Redesigning a minibinder for a plant RNA polymerase

The surface covered by this binder was a stretch of beta strands and adjoining loops, with hydrophobic and aromatic side chains set among charged ones. It belonged to a DNA-directed RNA polymerase from Caryophyllales, and the sequence used may be only one domain. Every structure and every verdict on binding here came from computation, not experiment.

The target sequence: MAPLLFEDIFNITRVDPDGKKFDKVSRIEAQSDKFDAYILLDVNIDVYPINRDKRYTIGLATTLDLDGTPDTGYYNQTTRETLADKYEYVMHGKTYRVADIEVDGQEKGEIYVSYGGLLMLLRVDKSVSKHFELDQRLFLLMKKTE

The starting minibinder, 75 residues long: EKKKFTKEEGKKILKKYNKLFGKGKVYVKKNIDDDDDNDFEEINMLSPFEGMTVEELKEKLKSLKLDEYIDPILN

Structure prediction before any mutation:
């Protein structure tokens, strides 16, 4: 799908790793399968409870539109399929920091996003992180995988 | 014992936060188990900061490189 900047399956390693629990928000710490990405992600667990025995697919996109080409004629569109239809939980926010780092001789990037105060850090290889920009609006898309 | 933000205090903090970072939105699929129903519900989360103490909020912001915004958000 054209709009995805990143998608991978994440294995949760810790929930609320600083040991503090809040009624409606948990921070998950996870590692991904394909890109060996590291994520810290705040989730609204009031509406989307996290089961640490499950794996989660997490995608990042700049738009939910699966097809950027609109119909050319007169056409009353009733329902348009979006990228969100493939997922269970979606957050919309803004990238507030992008940094380059080096880990064990490999170039990686750290992408920091705020979804209205729900925060994310994604640490991933530079080949992926180079596509993210400061002040870029992002959708985070999430679903249970197993 | 340290005082936790009330619902109304969390709302005020979020309002100041949103002036700096814009509003965020959260959506959850209404019927996750129904493959034919792809409707999402927008969640009006009053504040992700509700139930935190001042120190817990500061720690959250510091943890992900938002140190410089602590004072504007709290004052």
């Amino acid at each position: 799908m054209a709009p995805l900047l990143f998608e991978d399956i994440f294995n949760i390693t810790r929930v609320d790793p600083d040991g503090k629990k809040f009624d409606k928000v948990s921070r998950i710490e996870a590692q991904s399968d394909k890109f060996d990405a590291y994520i810290l992600l705040d989730v609204n667990i009031d509406v989307y409870p996290i089961n640490r025995d499950k794996r989660y697919t997490i995608g990042l996109a700049t738009t939910l539109d699966l097809d950027g080409t609109p119909d050319t004629g007169y056409y009353n569109q009733t329902t348009r399929e979006t990228l969100a239809d493939k997922y269970e939980y979606v957050m919309h926010g803004k990238t507030y920091r992008v940094a380059d780092i080096e880990v064990d001789g490999q170039e990686k990037g750290e992408i920091y996003v705020s979804y209205g105060g729900l925060l994310m850090l994604l640490r991933v290889d530079k080949s992926v992180s180079k596509h993210f920009e400061l002040d870029q609006r992002l959708f985070l898309l999430m679903k249970k995988t197993e | 014992e340290k005082k936790k933000f009330t619902k109304e205090e969390g709302k005020k903090i979020l309002k100041k936060y949103n002036k700096l970072f814009g509003k965020g939105k959260v959506y959850v699929k209404k019927n996750i188990d129904d493959d034919d129903d792809n409707d999402f519900e927008e969640i009006n989360m009053l504040s992700p900061f509700e139930g935190m103490t001042v120190e817990e909020l500061k720690e959250k912001l510091k943890s992900l490189k938002l140190d410089e915004y602590i004072d504007p958000i709290l004052n």

The binder's first strand paired with the target, its Lys25, Tyr27 and Lys29 making backbone hydrogen bonds to target His92, Val90 and Glu88. Its first helix lay against target Tyr96, Ser114, Gly116 and Gly117, while its second and third helices covered the area around target Phe22, Arg27 and Leu119. Each mutant was made from the best design so far and compared with it.

Mutant 1. Pro48Leu changed a binder loop proline that rested on target Gly117. The replacement was predicted to be beneficial and was carried forward. Leucine kept that contact and also reached target Leu118, while binder Met45 settled against target Gly116. The longer side chain, or a backbone freed from proline's ring, may have fitted this target loop better.

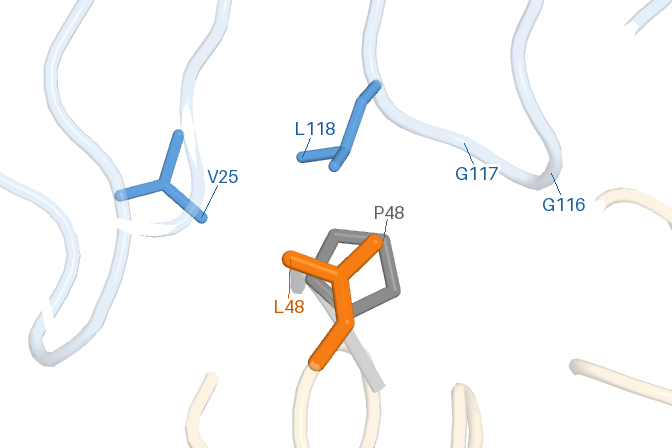
Pro48Leu, with the old side chain in gray, the new one in orange, and target Val25, Gly116, Gly117 and Leu118 in blue. Throughout, dashed lines are the polar contacts of just the one model drawn; the text follows the consensus of the predictions, so the two can differ.

Mutant 2. Lys4His altered a loop residue near the binder's amino terminus that had no lasting contact with the target. By the model, binding was about as likely as before, and lysine stayed. Histidine made no stable contact either, which probably explains the indifference.

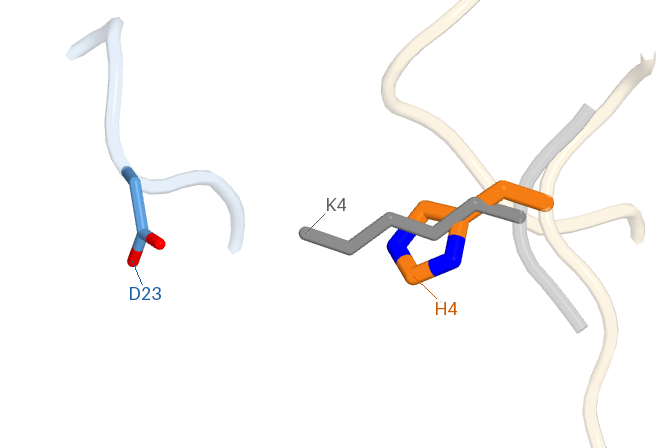
Lys4His, shown with target Asp23.

Mutant 3. Phe49Gln removed an aromatic ring from a binder loop, where it only grazed target Gly116 and Gly117. This was predicted to be strongly deleterious and was dropped. Glutamine found no regular partner, and neighboring binder Leu48 lost target Gly117. The ring may have supported the loop's shape, since its own slight contacts hardly account for so large an effect.

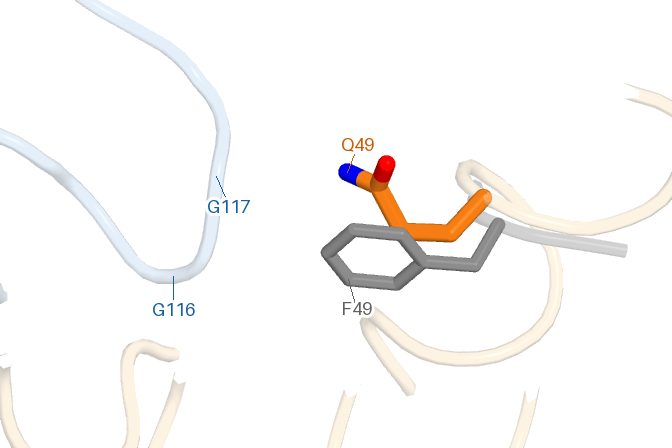
Phe49Gln near target Gly116 and Gly117.

Mutant 4. Ile43Tyr+Glu59Gln changed a binder loop residue lying on target Val47 and a second-helix glutamate that had no persistent partner in this design. The pair came out neutral in the prediction and was not kept. Tyrosine touched target Asn44 as well as Val47, and glutamine brushed target Lys21. Either both replacements mattered little or their effects canceled.

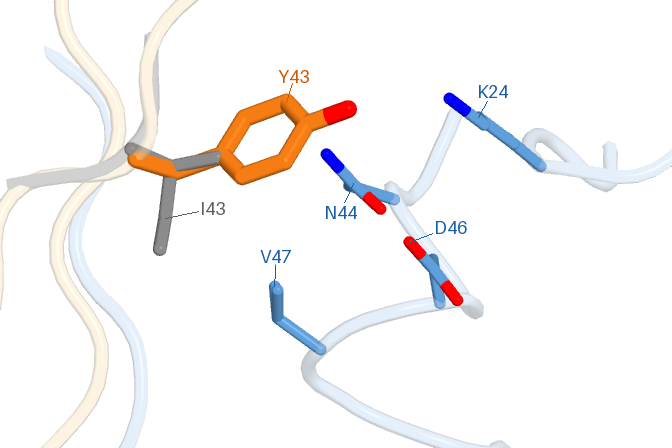
Ile43Tyr with target Lys24, Asn44, Asp46 and Val47.

Mutant 5. Phe21Leu exchanged a ring in the binder's first helix that leaned on target Tyr96. The mutant was more likely to bind, by the model, and became the best design so far. Leucine leaned on the same tyrosine. A smaller hydrophobic group may have sat more comfortably there, but the contacts alone did not explain the gain.

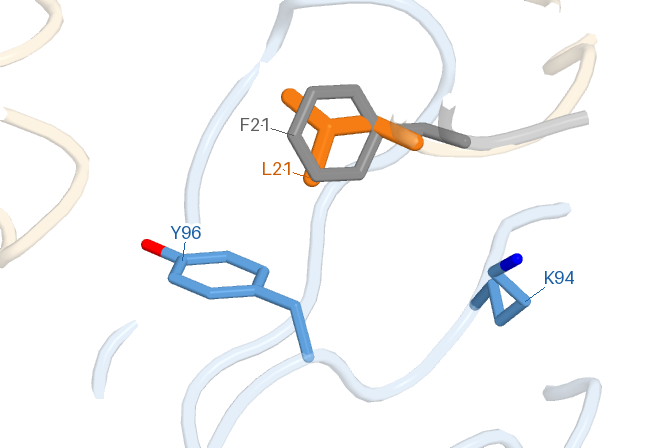
Phe21Leu beside target Lys94 and Tyr96.

Mutant 6. Ile43Val shortened the binder loop residue that lay against target Val47. The predicted effect was neutral, so isoleucine remained. Valine still reached Val47, apparently all this position needed, although binder Phe40 lost touch with target Tyr75, and binder Met45 with target Leu118.

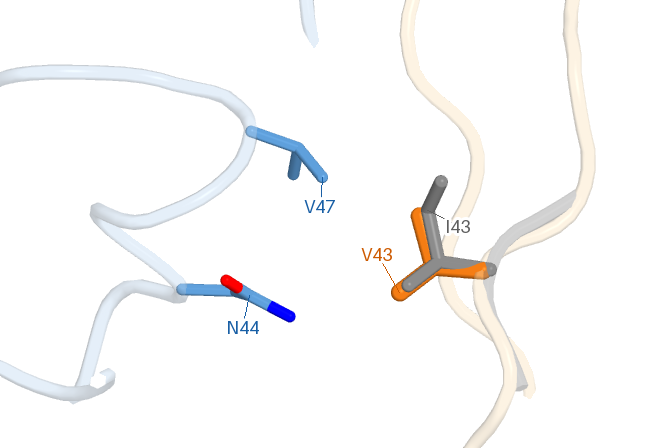
Ile43Val with target Asn44 and Val47.

Mutant 7. Lys4Arg+Leu66Lys changed the binder's unengaged loop lysine and a third-helix leucine nestled against target Tyr96 and Leu119. The model made this mutant far less likely to bind, and it was discarded. Lys66 only skimmed Tyr96, the binder shifted on the target, and binder Tyr17 lost its hydrogen bond to target Ser114. Putting a charge into a hydrophobic contact was the likelier cause, though the replacements were not tested separately.

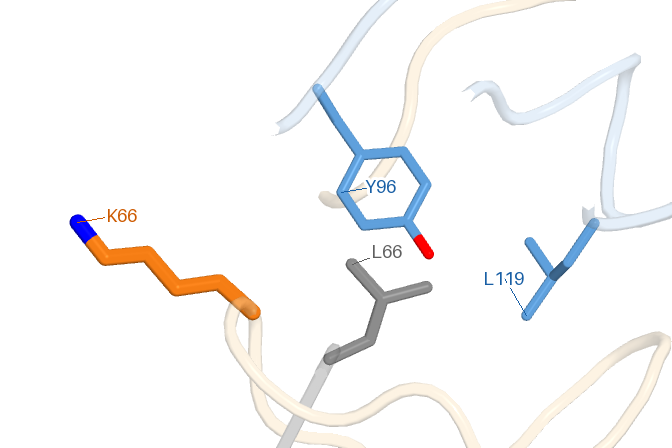
Leu66Lys with target Tyr96 and Leu119.

Mutant 8. Leu64Arg replaced a leucine in the binder's second helix that touched target Arg27, Tyr112, Leu119 and Leu121, its backbone hydrogen-bonded to target Tyr96. Predicted to be deleterious, it was set aside. Arginine formed a salt bridge with target Asp42 and a hydrogen bond to the Leu119 backbone, but lost Tyr112 and Leu121 and sat close to the positive Arg27. Repulsion and poorer packing probably outweighed the new polar bonds.

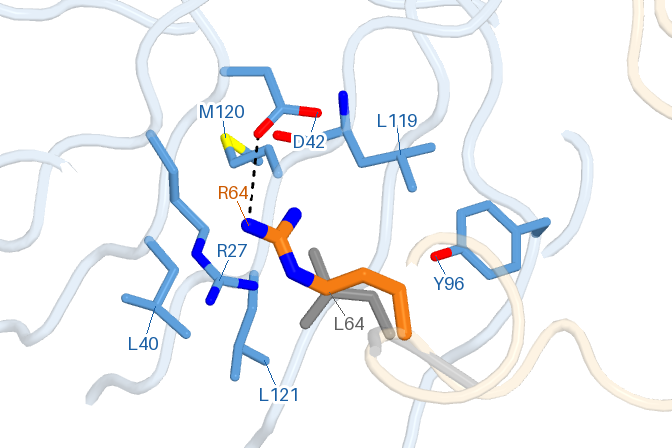
Leu64Arg among target Arg27, Asp42, Tyr96, Leu119 and Leu121.

Mutant 9. Leu64Phe changed the same binder leucine, seated among target Arg27, Tyr112, Leu119 and Leu121. The modeled likelihood of binding hardly moved, and leucine was retained. The ring kept those partners and added target Leu40 and Met120. The site seemed to have room for a larger hydrophobic group without rewarding bulk itself.

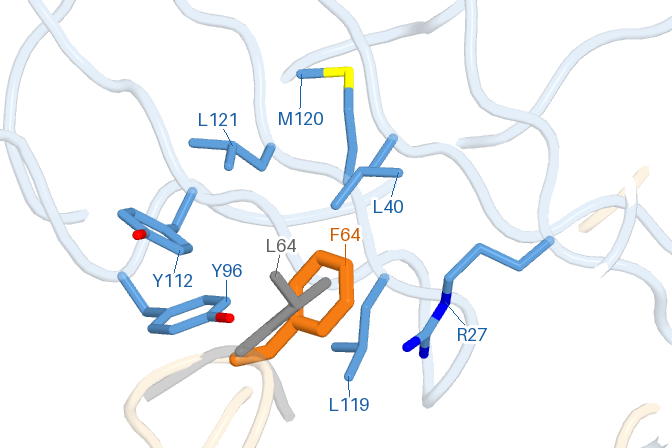
Leu64Phe among target Arg27, Leu40, Tyr112, Leu119, Met120 and Leu121.

Mutant 10. Gly24Leu+Ile43Val changed a binder loop glycine lightly touching target His92, Tyr115 and Gly116, along with the isoleucine on target Val47. The combination was predicted to be severely deleterious and went no further. Leu24 pressed against Tyr115 and Gly116, Val43 kept Val47, and binder Leu48 and Lys60 lost their packing against target Gly117. Because Ile43Val alone had been neutral, suspicion fell on position 24, where the loop may need glycine's small size or backbone freedom.

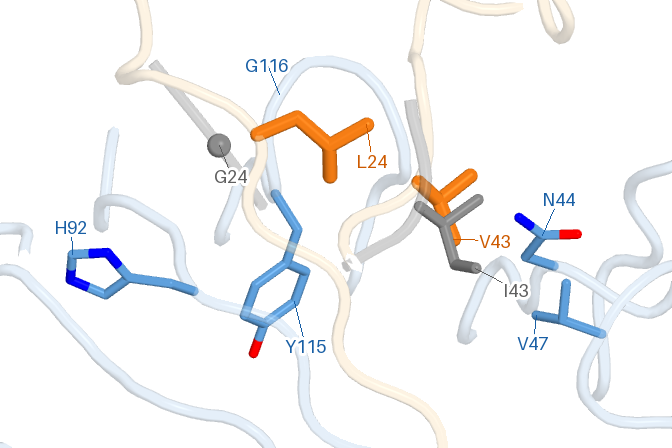
Gly24Leu+Ile43Val with target Asn44, Val47, His92, Tyr115 and Gly116.

Mutant 11. Gly22Ser added a side chain in the same binder loop, at a glycine in glancing contact with target Lys94, Gly116 and Arg137. Binding became much less likely, by the model, and glycine stayed. Serine held no lasting contact, binder Tyr17 lost its hydrogen bond to target Ser114, and binder Leu21 left target Tyr96. Glycine can adopt backbone angles that strain other residues, so serine may have distorted the turn and displaced the first helix.

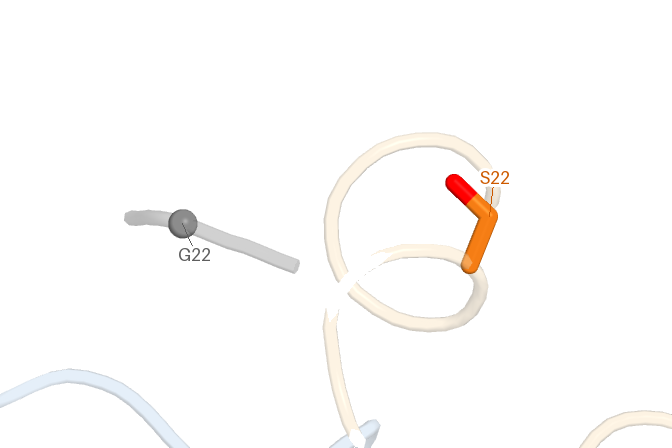
Gly22Ser, with the old binder overlaid on the new pose and no target residue near enough to draw.

Mutant 12. Ser63Gln lengthened a residue of the binder's second helix that was hydrogen-bonded to target Arg27. It was predicted to be neutral and was not adopted. Glutamine kept that bond and added one to target Asp18. Surface hydrogen bonds compete with water, which may be why the addition brought no advantage.

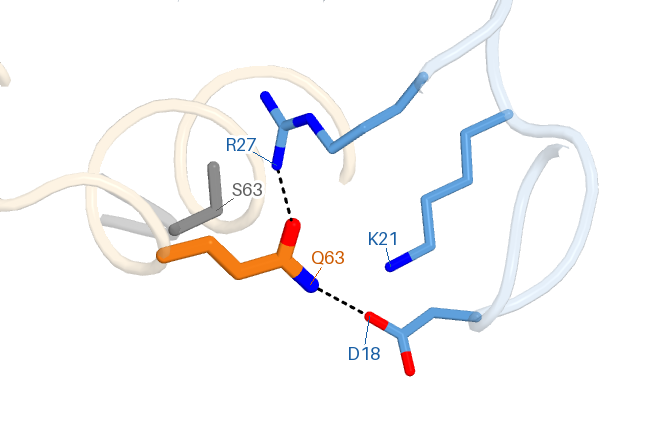
Ser63Gln with target Asp18, Lys21 and Arg27.

Mutant 13. Leu66Trp substituted the binder's third-helix leucine that lay on target Tyr96 and Leu119. The prediction was strongly deleterious, and the mutant was abandoned. Tryptophan kept both partners and even hydrogen-bonded to Tyr96, but binder Leu64 came away from target Leu121. The large ring may have disturbed the neighboring packing. Together with the lysine mutant, this suggested a site suited to a hydrophobic side chain of moderate size.

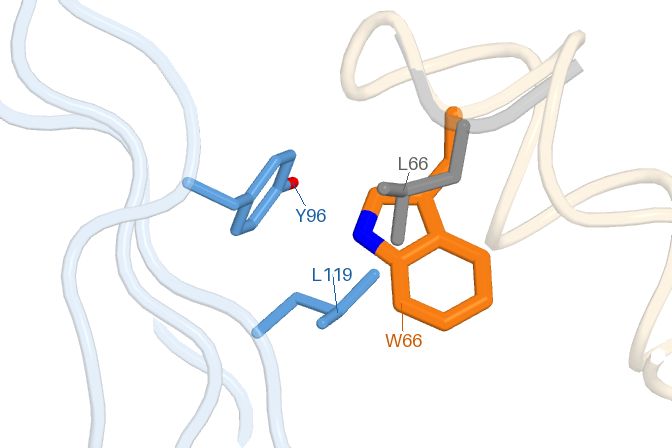
Leu66Trp beside target Tyr96 and Leu119.

Mutant 14. Glu56Asp+Leu64Met altered the binder's second helix, where the glutamate rested on target Phe22 and the leucine on target Arg27, Tyr112, Leu119 and Leu121. By the model, this mutant was more likely to bind, and both replacements entered the best design so far. Aspartate stayed on Phe22, while methionine traded Tyr112 for target Met120 and preserved the backbone bond to target Tyr96. Its flexible, uncharged chain may have fitted the site well, but neither replacement was tried alone, so the credit belonged to the pair.

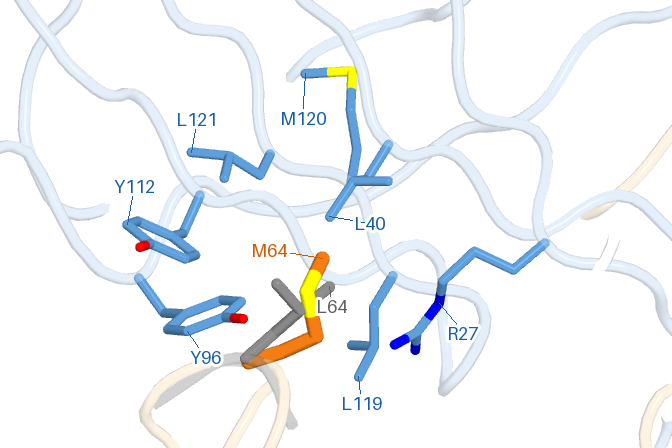
Leu64Met among target Arg27, Tyr96, Tyr112, Leu119, Met120 and Leu121.

Mutant 15. Gly24Val returned to the binder loop glycine that brushed target His92, Tyr115 and Gly116. The mutant was far less likely to bind, according to the model, and was rejected. Valine lay against Tyr115 and Gly116, but the backbone of binder Lys23 lost its hydrogen bond to target Arg137, and binder Met45 lost Gly116. With no accompanying replacement, this strengthened the inference that the turn had little tolerance for a branched side chain.

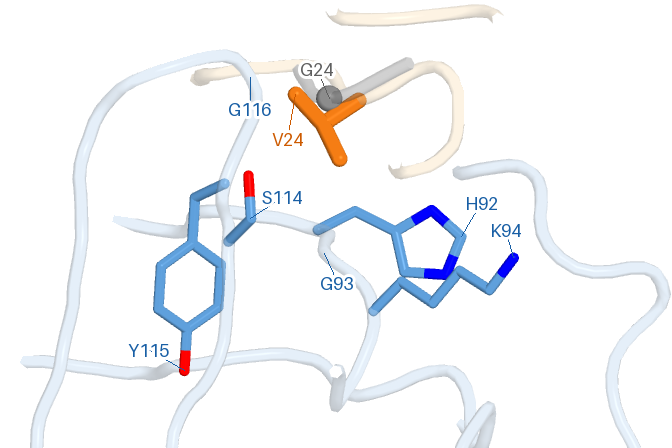
Gly24Val with target His92, Lys94, Ser114, Tyr115 and Gly116.

Mutant 16. Lys60His changed a lysine in the binder's second helix that formed a salt bridge with target Asp42, sat near the like-charged target Arg27, touched target Leu119 and hydrogen-bonded to the backbone of target Gly117. The model treated it as neutral, and lysine was kept. Histidine preserved the Leu119 and Gly117 contacts and reached target Phe22. New packing and relief from repulsion may have offset the lost salt bridge.

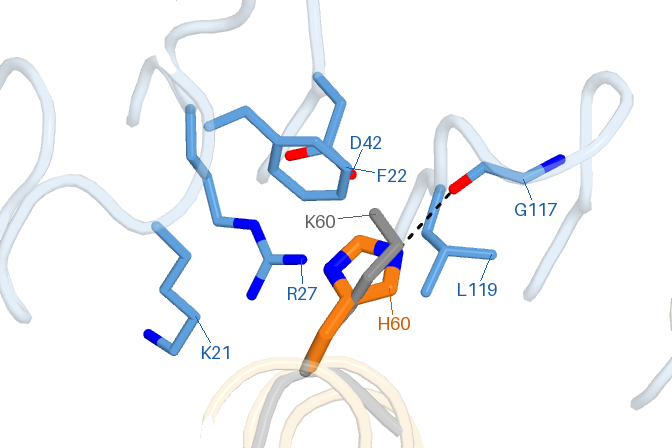
Lys60His with target Phe22, Arg27, Asp42, Gly117 and Leu119.

Mutant 17. Ile43Phe put a ring at the binder loop position resting on target Val47. Binding was neither more nor less likely, by the model, and the replacement was left out. Phenylalanine met Val47, as tyrosine and valine had, suggesting a contact that accepted several shapes.

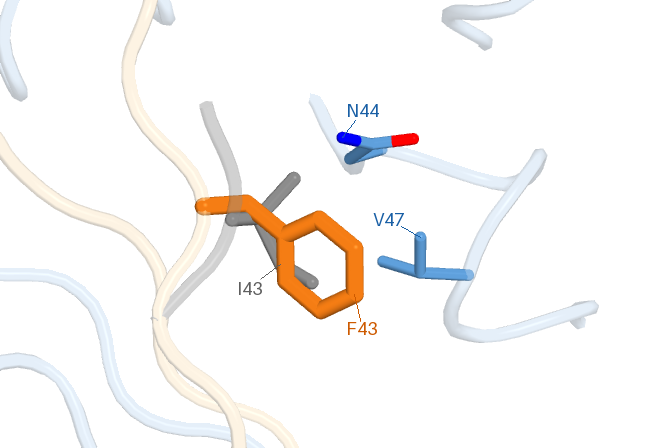
Ile43Phe beside target Asn44 and Val47.

Mutant 18. Lys25Val changed a residue of the binder's first strand whose backbone paired with that of target His92. It was predicted to be neutral, leaving the best design so far unchanged. Valine made the same hydrogen bond, presumably because a bond between backbones depends little on the side chain.

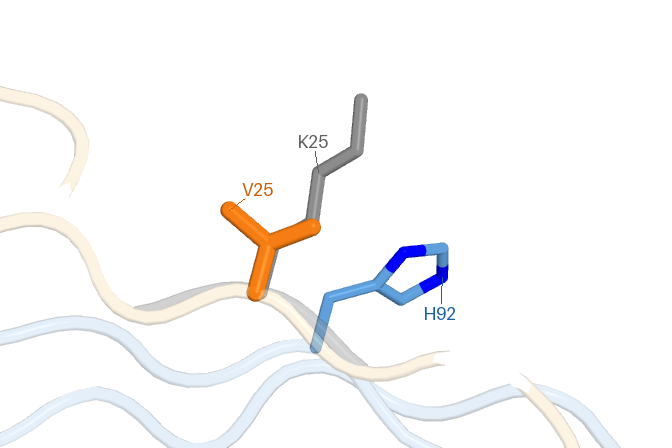
Lys25Val with target His92.

The best design overall was mutant 14, which carried Phe21Leu+Pro48Leu+Glu56Asp+Leu64Met. By the model, it was far more likely to bind than the starting design, and its interface was predicted with confidence.

Its sequence: EKKKFTKEEGKKILKKYNKLLGKGKVYVKKNIDDDDDNDFEEINMLSLFEGMTVEDLKEKLKSMKLDEYIDPILN

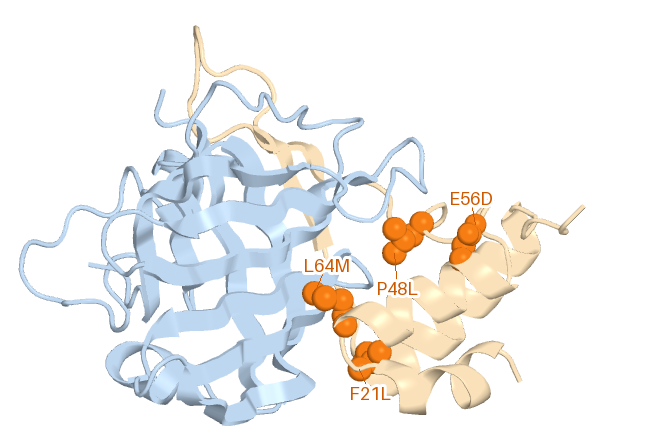
The whole final complex, with the target in pale blue, the binder in pale orange and the side chains that differ from the start as orange spheres.

What, then, did this target want from a binder? The predicted interface rested partly on features that persisted from the start: binder residues 25 to 29 paired with the backbone of target Glu88 to His92, and binder Tyr17 hydrogen-bonded to target Ser114. Around them, the predictions favored medium-sized hydrophobic side chains, with binder Leu21 on target Tyr96, Leu48 on target Gly117, and Leu66 on target Tyr96 and Leu119. Binder position 64, by target Leu119 and Leu121, suited an uncharged hydrophobic residue, with methionine doing best in the company of Asp56.

The predictions also favored keeping binder Gly22, Gly24 and Phe49, light as their contacts were, whereas positions 4, 25, 43, 60 and 63 tolerated the single replacements tried. Extra contacts alone did not reliably make modeled binding more likely. The things to avoid, by the model, were added side chains at those glycines, a polar replacement for Phe49, positive charge at position 64 and probably 66, and a bulky ring at 66.